User: Which surface of Hfq, the RNA chaperone from Sphingomicrobium, does this antibody Fv cover?

Target: MPDKPLDLQNKMLNHCRREGVAVSIYLLKGVRLQGTIGGFDPYVMTLKRDGQEQLIYKHGIATLTARIDAELLDGSGASGEGMQQAFLDRAVGQAVDAFLLSGVRLNGKLVAHDRYTVILDGGDGELQLIYKHALSSLSGARR

Starting Fv: VH: EVQLVESGGGLVQPGGSLRLSCAASGYSIRYSPIHWVRQAPGKGLEWVARVQLGDGSKSYNQKFKGRFTLSVDNSKNTAYLQMNSLRAEDTAVYYCARSLGKWWGQGTLVTVSS VL: DIQMTQSPSSLSASVGDRVTITCRSSQSLSYGSDYNDLHWYQQKPGKAPKLLIYTDDNLASGVPSRFSGSGSGTDFTLTISSLQPEDFATYFCSQHYNGKRTFGQGTKVEIK

Predicted structure:
Amino acid sequence: MPDKPLDLQNKMLNHCRREGVAVSIYLLKGVRLQGTIGGFDPYVMTLKRDGQEQLIYKHGIATLTARIDAELLDGSGASGEGMQQAFLDRAVGQAVDAFLLSGVRLNGKLVAHDRYTVILDGGDGELQLIYKHALSSLSGARR
Amino acid sequence: EVQLVESGGGLVQPGGSLRLSCAASGYSIRYSPIHWVRQAPGKGLEWVARVQLGDGSKSYNQKFKGRFTLSVDNSKNTAYLQMNSLRAEDTAVYYCARSLGKWWGQGTLVTVSS
Amino acid sequence: DIQMTQSPSSLSASVGDRVTITCRSSQSLSYGSDYNDLHWYQQKPGKAPKLLIYTDDNLASGVPSRFSGSGSGTDFTLTISSLQPEDFATYFCSQHYNGKRTFGQGTKVEIK
Repeated sequence: MPDKPLDLQNKMLNHCRREGVAVSIYLLKGVRLQGTIGGFDPYVMTLKRDGQEQLIYKHGIATLTARIDAELLDGSGASGEGMQQAFLDRAVGQAVDAFLLSGVRLNGKLVAHDRYTVILDGGDGELQLIYKHALSSLSGARR
Repeated sequence: EVQLVESGGGLVQPGGSLRLSCAASGYSIRYSPIHWVRQAPGKGLEWVARVQLGDGSKSYNQKFKGRFTLSVDNSKNTAYLQMNSLRAEDTAVYYCARSLGKWWGQGTLVTVSS
Repeated sequence: DIQMTQSPSSLSASVGDRVTITCRSSQSLSYGSDYNDLHWYQQKPGKAPKLLIYTDDNLASGVPSRFSGSGSGTDFTLTISSLQPEDFATYFCSQHYNGKRTFGQGTKVEIK
């Protein structure tokens, strides 16, 4: 049995890259960038728009939004221990509010989480990948 | 539950045309690509085309360029493959598939013969 | 375009045997850091293909653990650790790296 769970951030990013899915990237200071993903690695991604390509460092990203079927994210999520893991595991499948360091409130159903990200389903096919370094707090339904 | 059902196959003469349908249920095709893949009798799988309406993209295997075209009816949650100028070598079962091939339809047979 | 080459084209094996099938791509399928956009399908006569392995080594839901995927870059292997009678089928690899699908020629596994 494989012991290497698929990285859900990379699953979503690669889907967007290979299928040319339009994404909106919100930087930590609230600047919105739009385009399609050209490529990525652990530290950066590139965004294509109007024949130009720009390098974006993941540490400067708060969220990435794309219209993707949530079923794409089926499969094993990250496993682990500790209070964060326990809280997030209980919240999977539930409506949550995510408050960003910027003060922005995002809501949706928690679909998945991994080491560095959480993914919310806002409905109507909109998925929001939120980097944990941009989160101030997250509260789950029934809590 | 996700289901894909192909239809529109049949017998057609060389040079003729057919339109295949891929009706989807349990999800909207607007946000996920639908792929058409064919298999000639006794042969392997061959990718034909894909359509995605989220960014308006369509992509074709160049082997079929100019003869096959894609369209979508969002109100019916259905993708279409219009096949023109058909040849005997286009005889195959045509499948539609989604999500890395997690879901496939049952296939629809196209036979091109006089 | 990315070309996919499978070998062997067919094989015969006994129940309980370990079976390996190889797949080679004409260019690297790597993305992220250590993921490969390479997938394996099983197809039985008269049926649609069934996803076995996605993203090089992840088992699809409901697939028995005797199936495994390995490899990276351009060279990939599907392994059946103990062949069962229901594993009689044709197996295909496929790349999704460039937004298209390119399939290997297929490997027919016959049970004896």

Advisor: It covers the helix running through N10 to E19, nearby F40, and a stretch from R67 to D74. Numbering is sequential along each chain; binder residues carry VH or VL, and the rest are the target's. Structures and outcomes here all come from a model, with nothing measured.

User: VH P33, in CDR-H1, rests against H15 and E19. What does P33F do to predicted affinity?

Advisor: It raises it greatly, and this mutant becomes the parent sequence. The phenylalanine keeps those neighbours and reaches V21, probably filling space that proline leaves open. The pose also shifts, bringing VH Y27 against E71 and D74.

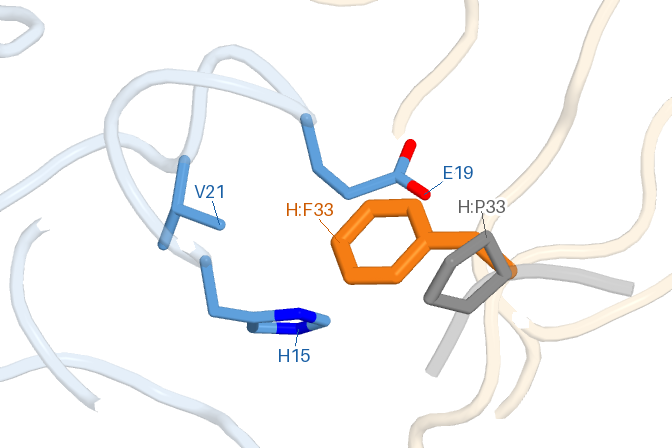
VH P33F beside H15, E19 and V21, with the old side chain gray, the new one orange and target residues blue. The close-ups each come from a single predicted structure, whose polar contacts are dashed; only those that persist from model to model count as bonds in the text.

User: VH D55 in CDR-H2 forms a salt bridge with R67, VH L100 in CDR-H3 touches R18, and VL N98 in CDR-L3 makes backbone hydrogen bonds with R17 and R18. Is VH D55V/VH L100I/VL N98S expected to keep, gain or lose binding?

Advisor: It is likely to gain binding, and all three mutations pass into the parent sequence. Valine still lies against R67, while isoleucine and serine only graze R18. The pose moves, and VH S28 and VH S99 gain hydrogen bonds around A70 and E71. That may explain the gain, but no single mutation can be credited.

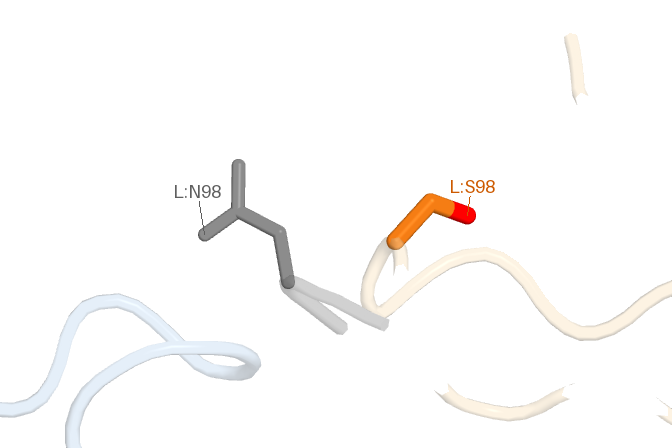
VL N98S, with the old binder laid onto the new pose and no target residue close enough to draw.

User: VL Y31, in CDR-L1, lies across N10, N14 and F40. Is Y31D an improvement or a regression over the parent sequence?

Advisor: A regression in predicted binding. Aspartate only brushes R17, G39 and F40, and is probably too small to cover the patch as the ring does.

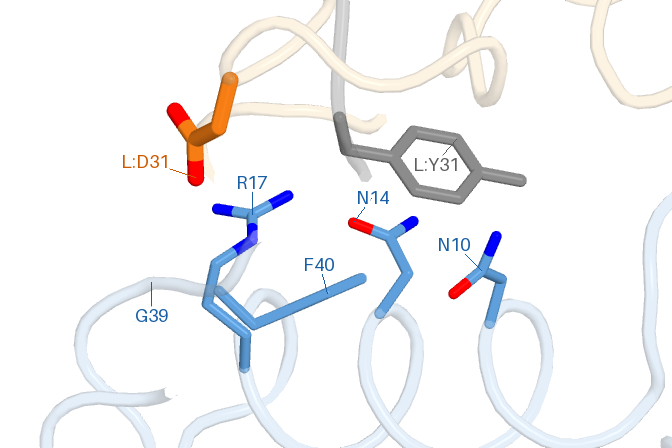
VL Y31D with N10, N14, R17, G39 and F40.

User: VH S32, in CDR-H1, touches D69. Does S32T improve recognition of the target?

Advisor: No, predicted recognition is about the same, so serine stays. Threonine hydrogen-bonds to D69 through both backbone and side chain. Such bonds may gain little over those made with water.

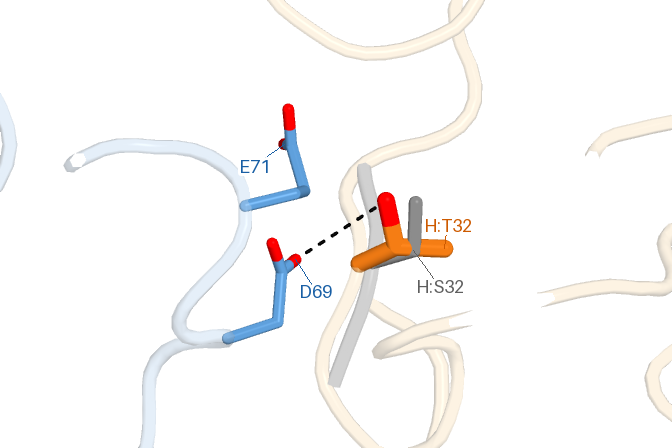
VH S32T with D69 and E71.

User: VH Y27 in CDR-H1 touches E71 and hydrogen-bonds to D74. In CDR-L3, VL Y97 lies against R17 with a backbone hydrogen bond, and VL G99 skims R18 and E19. How does VH Y27R/VL Y97E/VL G99H affect the bound state?

Advisor: It is strongly destabilised in the model. Arginine pairs with E71, glutamate pairs with R17, and histidine contacts R18 and E19, but VH S28 and VH S99 lose hydrogen bonds around A70 and E71. The salt bridges may be poor substitutes for two aromatic rings, though the blame cannot be divided.

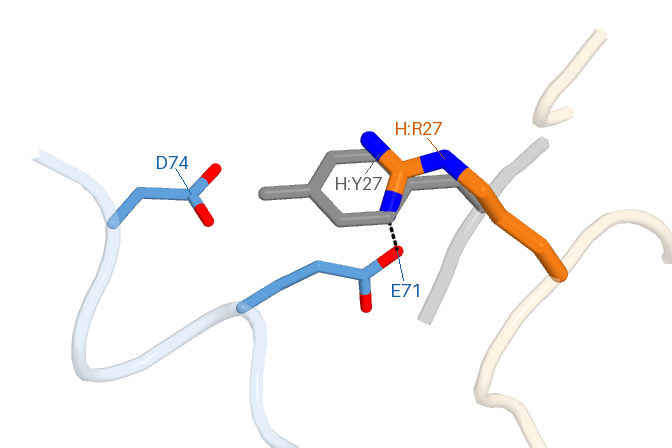
VH Y27R with E71 and D74.

User: VH S28 in CDR-H1 hydrogen-bonds to D69, A70 and E71, while VL H96 and VL Y97 in CDR-L3 meet R18 and R17. Could VH S28T/VL H96Q/VL Y97Q cost the binder some grip?

Advisor: Yes, the predicted grip loosens. The glutamines hydrogen-bond to R17 and E19, but threonine makes only glancing contact, and VH W103 leaves E71. Lost packing could be responsible, although no mutation is isolated here.

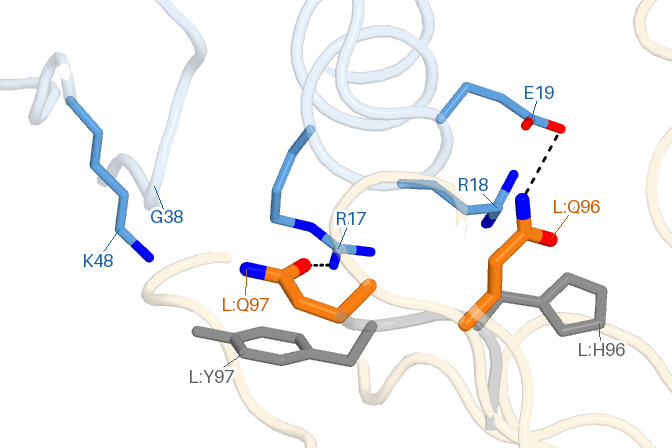
VL H96Q/VL Y97Q with R17, R18, E19, G38 and K48, the old binder laid onto the new pose.

User: VL G32, in CDR-L1, sits at the edge of N10 and F40. What does G32P do to affinity?

Advisor: It reduces predicted affinity. Proline settles against both residues, but neighbouring VL Y31 loses N10 and N14. A stiffer backbone may hold that tyrosine out of place.

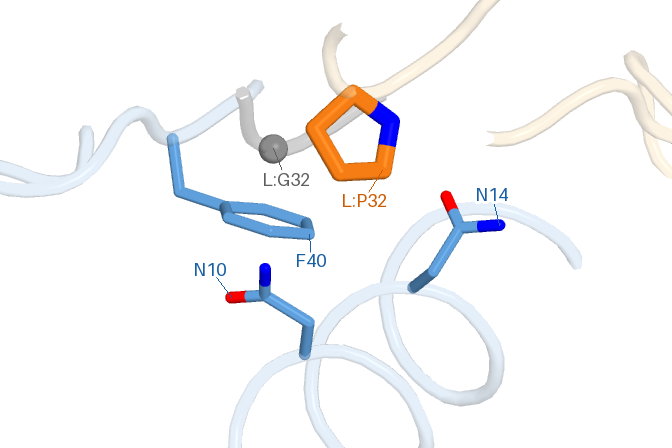
VL G32P with N10, N14 and F40.

User: VH F33 covers H15, E19 and V21. Is the reversion F33P expected to keep, gain or lose binding?

Advisor: It is likely to lose a great deal. The model finds no reliable placement for this mutant, so its contacts cannot be read. Together with the earlier gain, this suggests that the phenylalanine anchors the interface.

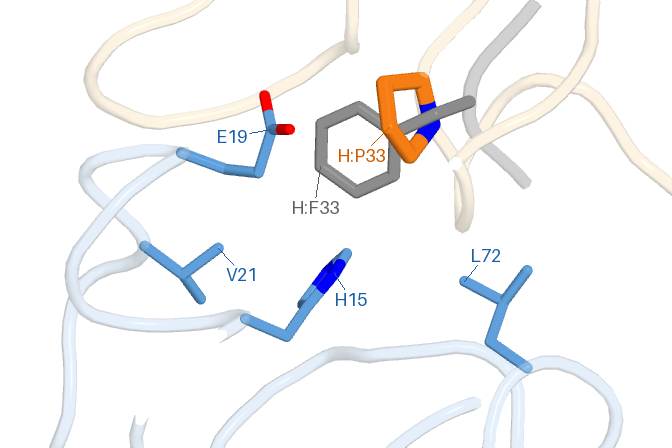
VH F33P with H15, E19, V21 and L72.

User: Back at VL Y31, over N10, N14 and F40, is Y31H an improvement or a regression?

Advisor: A predicted regression. Histidine keeps F40 and hydrogen-bonds to N14 and R17, but gives up N10, and VL Y97 loses its packing with R17. A smaller, more polar ring seems unable to replace tyrosine.

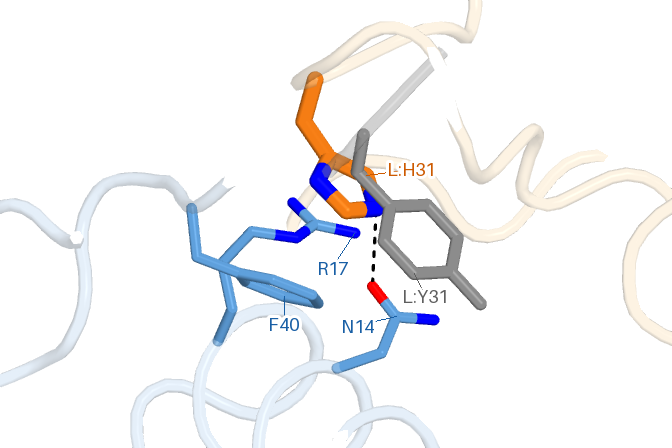
VL Y31H with N14, R17 and F40, the old binder laid onto the new pose.

User: VL Y97 holds R17 through both side chain and backbone. Does Y97P improve recognition?

Advisor: No, computed recognition worsens sharply. Proline hardly reaches R17, and across the interface VH S28 and VH S99 lose hydrogen bonds. Proline has neither an aromatic face nor a backbone NH, and it restricts the loop, all of which may contribute.

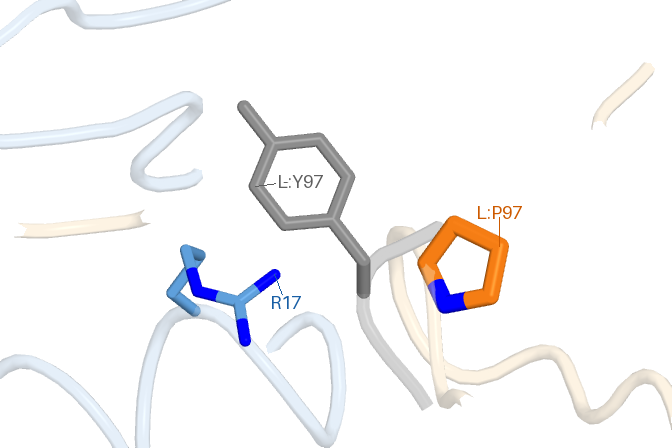
VL Y97P with R17, the old binder laid onto the new pose.

User: VL G99 has only slight contact with R18 and E19. What is the impact of G99K on the bound state?

Advisor: The modelled bound state is about as stable as before, and glycine stays. Lysine lies along both residues, while VL D37 loses its packing with R18, so gain and loss may cancel.

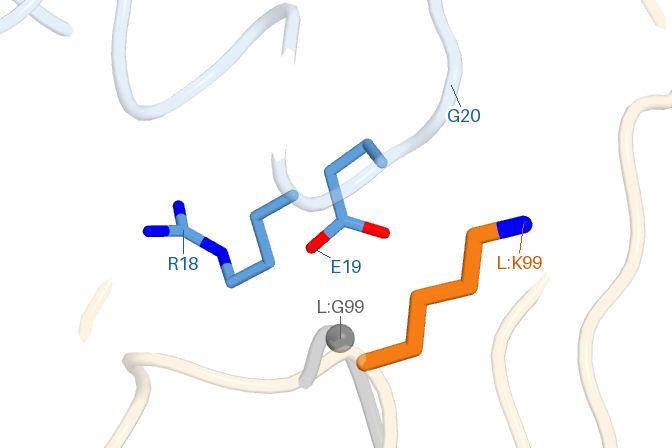
VL G99K with R18, E19 and G20.

User: VH S28 hydrogen-bonds to D69 and the backbone of A70 and E71. Could S28P cost some grip?

Advisor: No, the predicted grip stays much as before, and the parent sequence stands. Proline merely skims D69, and VH Y27 loses its bond to D74. These hydrogen bonds therefore look dispensable, which cautions against using them to explain other mutants.

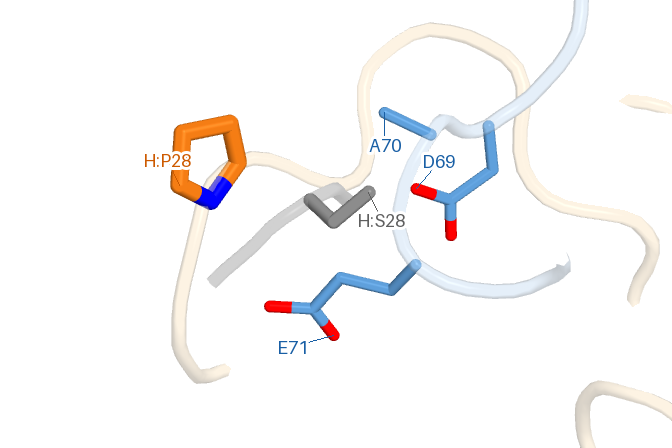
VH S28P with D69, A70 and E71.

User: What does Y31R, at the VL tyrosine spanning N10, N14 and F40, do to affinity?

Advisor: It reduces predicted affinity severely. Arginine leaves that patch and ends up beside R17. Like-charge repulsion, added to the missing ring, plausibly makes this more costly than aspartate or histidine.

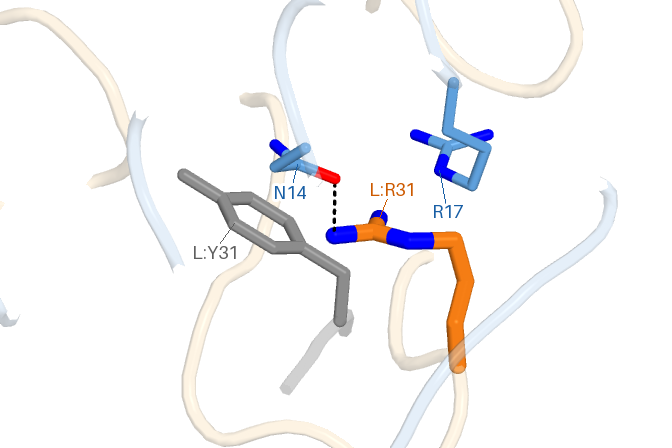
VL Y31R with N14 and R17, the old binder laid onto the new pose.

User: Returning to VL Y97 and its contact with R17, is Y97S expected to keep, gain or lose binding?

Advisor: It is likely to lose binding. The pose shifts, and serine only brushes R17 and R18. Serine retains a backbone NH, so this milder loss than with proline suggests that the tyrosine side chain matters in its own right.

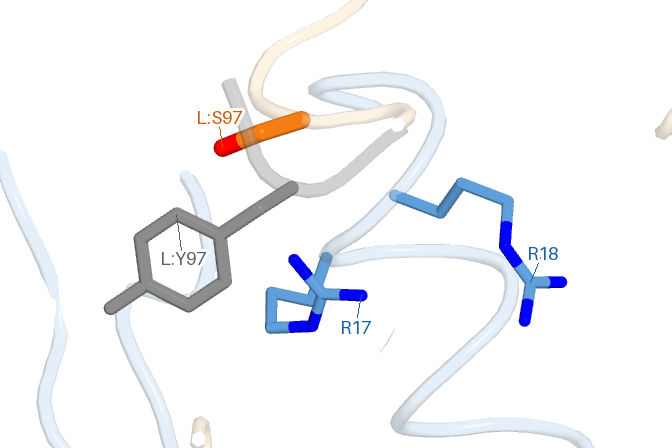
VL Y97S with R17 and R18, the old binder laid onto the new pose.

User: In CDR-L1, VL Y31 covers N10, N14 and F40, VL G32 borders N10 and F40, and VL Y35 touches N10 and hydrogen-bonds to the D7 backbone. Is VL Y31D/VL G32Y/VL Y35D an improvement or a regression?

Advisor: A large predicted regression. The new tyrosine reaches N10, F40, D41 and P42, and VL D31 bonds to N14, but VL D35 finds no lasting partner. VL D37 also loses its bond to N14. Y31D is harmful alone, and the other mutations apparently add to the damage.

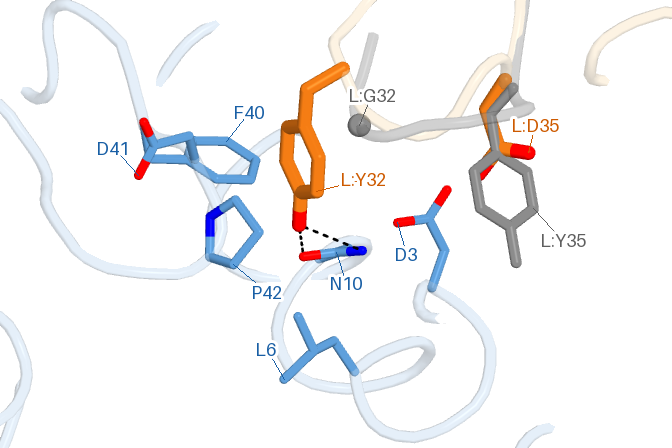
VL G32Y/VL Y35D with D3, L6, N10, F40, D41 and P42, the old binder laid onto the new pose.

User: VH V55 touches R67, VL G32 borders N10 and F40, and VL Y97 lies against R17. Does VH V55E/VL G32W/VL Y97D improve recognition?

Advisor: No, predicted recognition worsens. Glutamate and aspartate form salt bridges with R67 and R17, and tryptophan rests against N10 and F40. Losing VL Y97 would fit the single mutants at that position, but this combination cannot establish it as the cause.

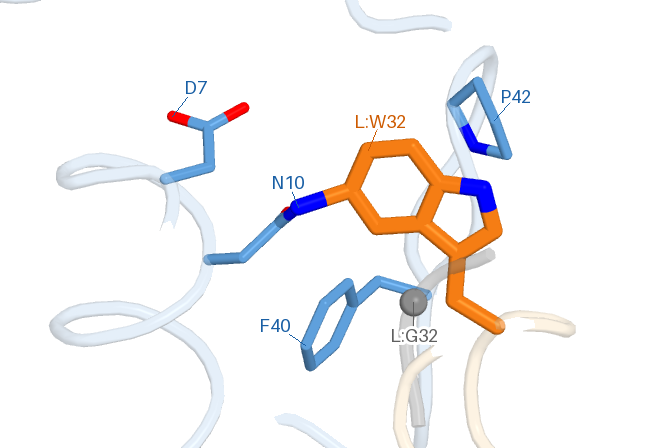
VL G32W with D7, N10, F40 and P42.

User: VL Y35 contacts D7 and N10, with a hydrogen bond to the D7 backbone. How does Y35K affect the bound state?

Advisor: Its computed stability is essentially unaltered, so tyrosine stays. Lysine keeps only a faint contact with D7, suggesting that this tyrosine contributes less than VL Y31 or VL Y97.

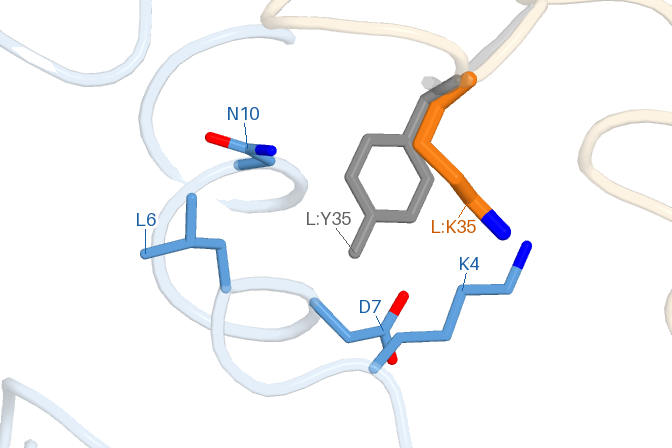
VL Y35K with K4, L6, D7 and N10.

User: Which design comes out best overall?

Advisor: The one carrying VH P33F/VH D55V/VH L100I/VL N98S. It is predicted to bind far better than the starting Fv, with moderate confidence in its interface.

Final Fv: VH: EVQLVESGGGLVQPGGSLRLSCAASGYSIRYSFIHWVRQAPGKGLEWVARVQLGVGSKSYNQKFKGRFTLSVDNSKNTAYLQMNSLRAEDTAVYYCARSIGKWWGQGTLVTVSS VL: DIQMTQSPSSLSASVGDRVTITCRSSQSLSYGSDYNDLHWYQQKPGKAPKLLIYTDDNLASGVPSRFSGSGSGTDFTLTISSLQPEDFATYFCSQHYSGKRTFGQGTKVEIK

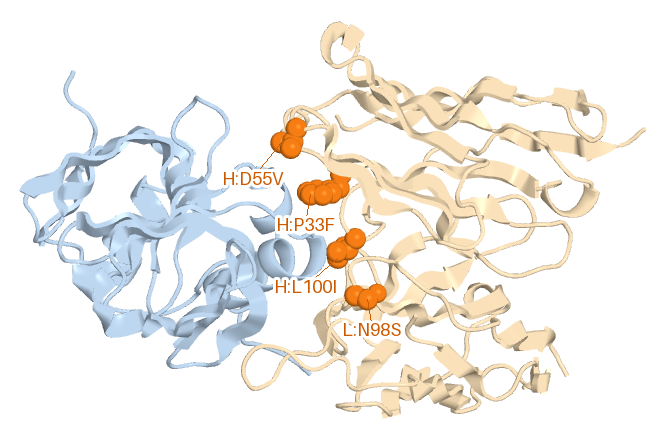
The whole final complex, with the target pale blue, the binder pale orange and side chains that differ from the start as orange spheres.

User: What does this target want from a binder?

Advisor: The predictions favor three aromatic side chains along the target's helix: phenylalanine at VH 33 over H15, E19 and V21, tyrosine at VL 31 over N10, N14 and F40, and tyrosine at VL 97 against R17. They also favor keeping glycine at VL 32, probably to let VL Y31 sit properly. Salt bridges from VH R50 to E19 and VL D37 to R18 accompany these contacts, but their worth is untested. VH 28, VH 32, VL 35 and VL 99 each tolerate a substitution without benefit.

The predictions disfavor proline at VH 33, VL 32 or VL 97, arginine at VL 31 near R17, and trading either key tyrosine for a polar or charged residue, even when new hydrogen bonds or salt bridges appear.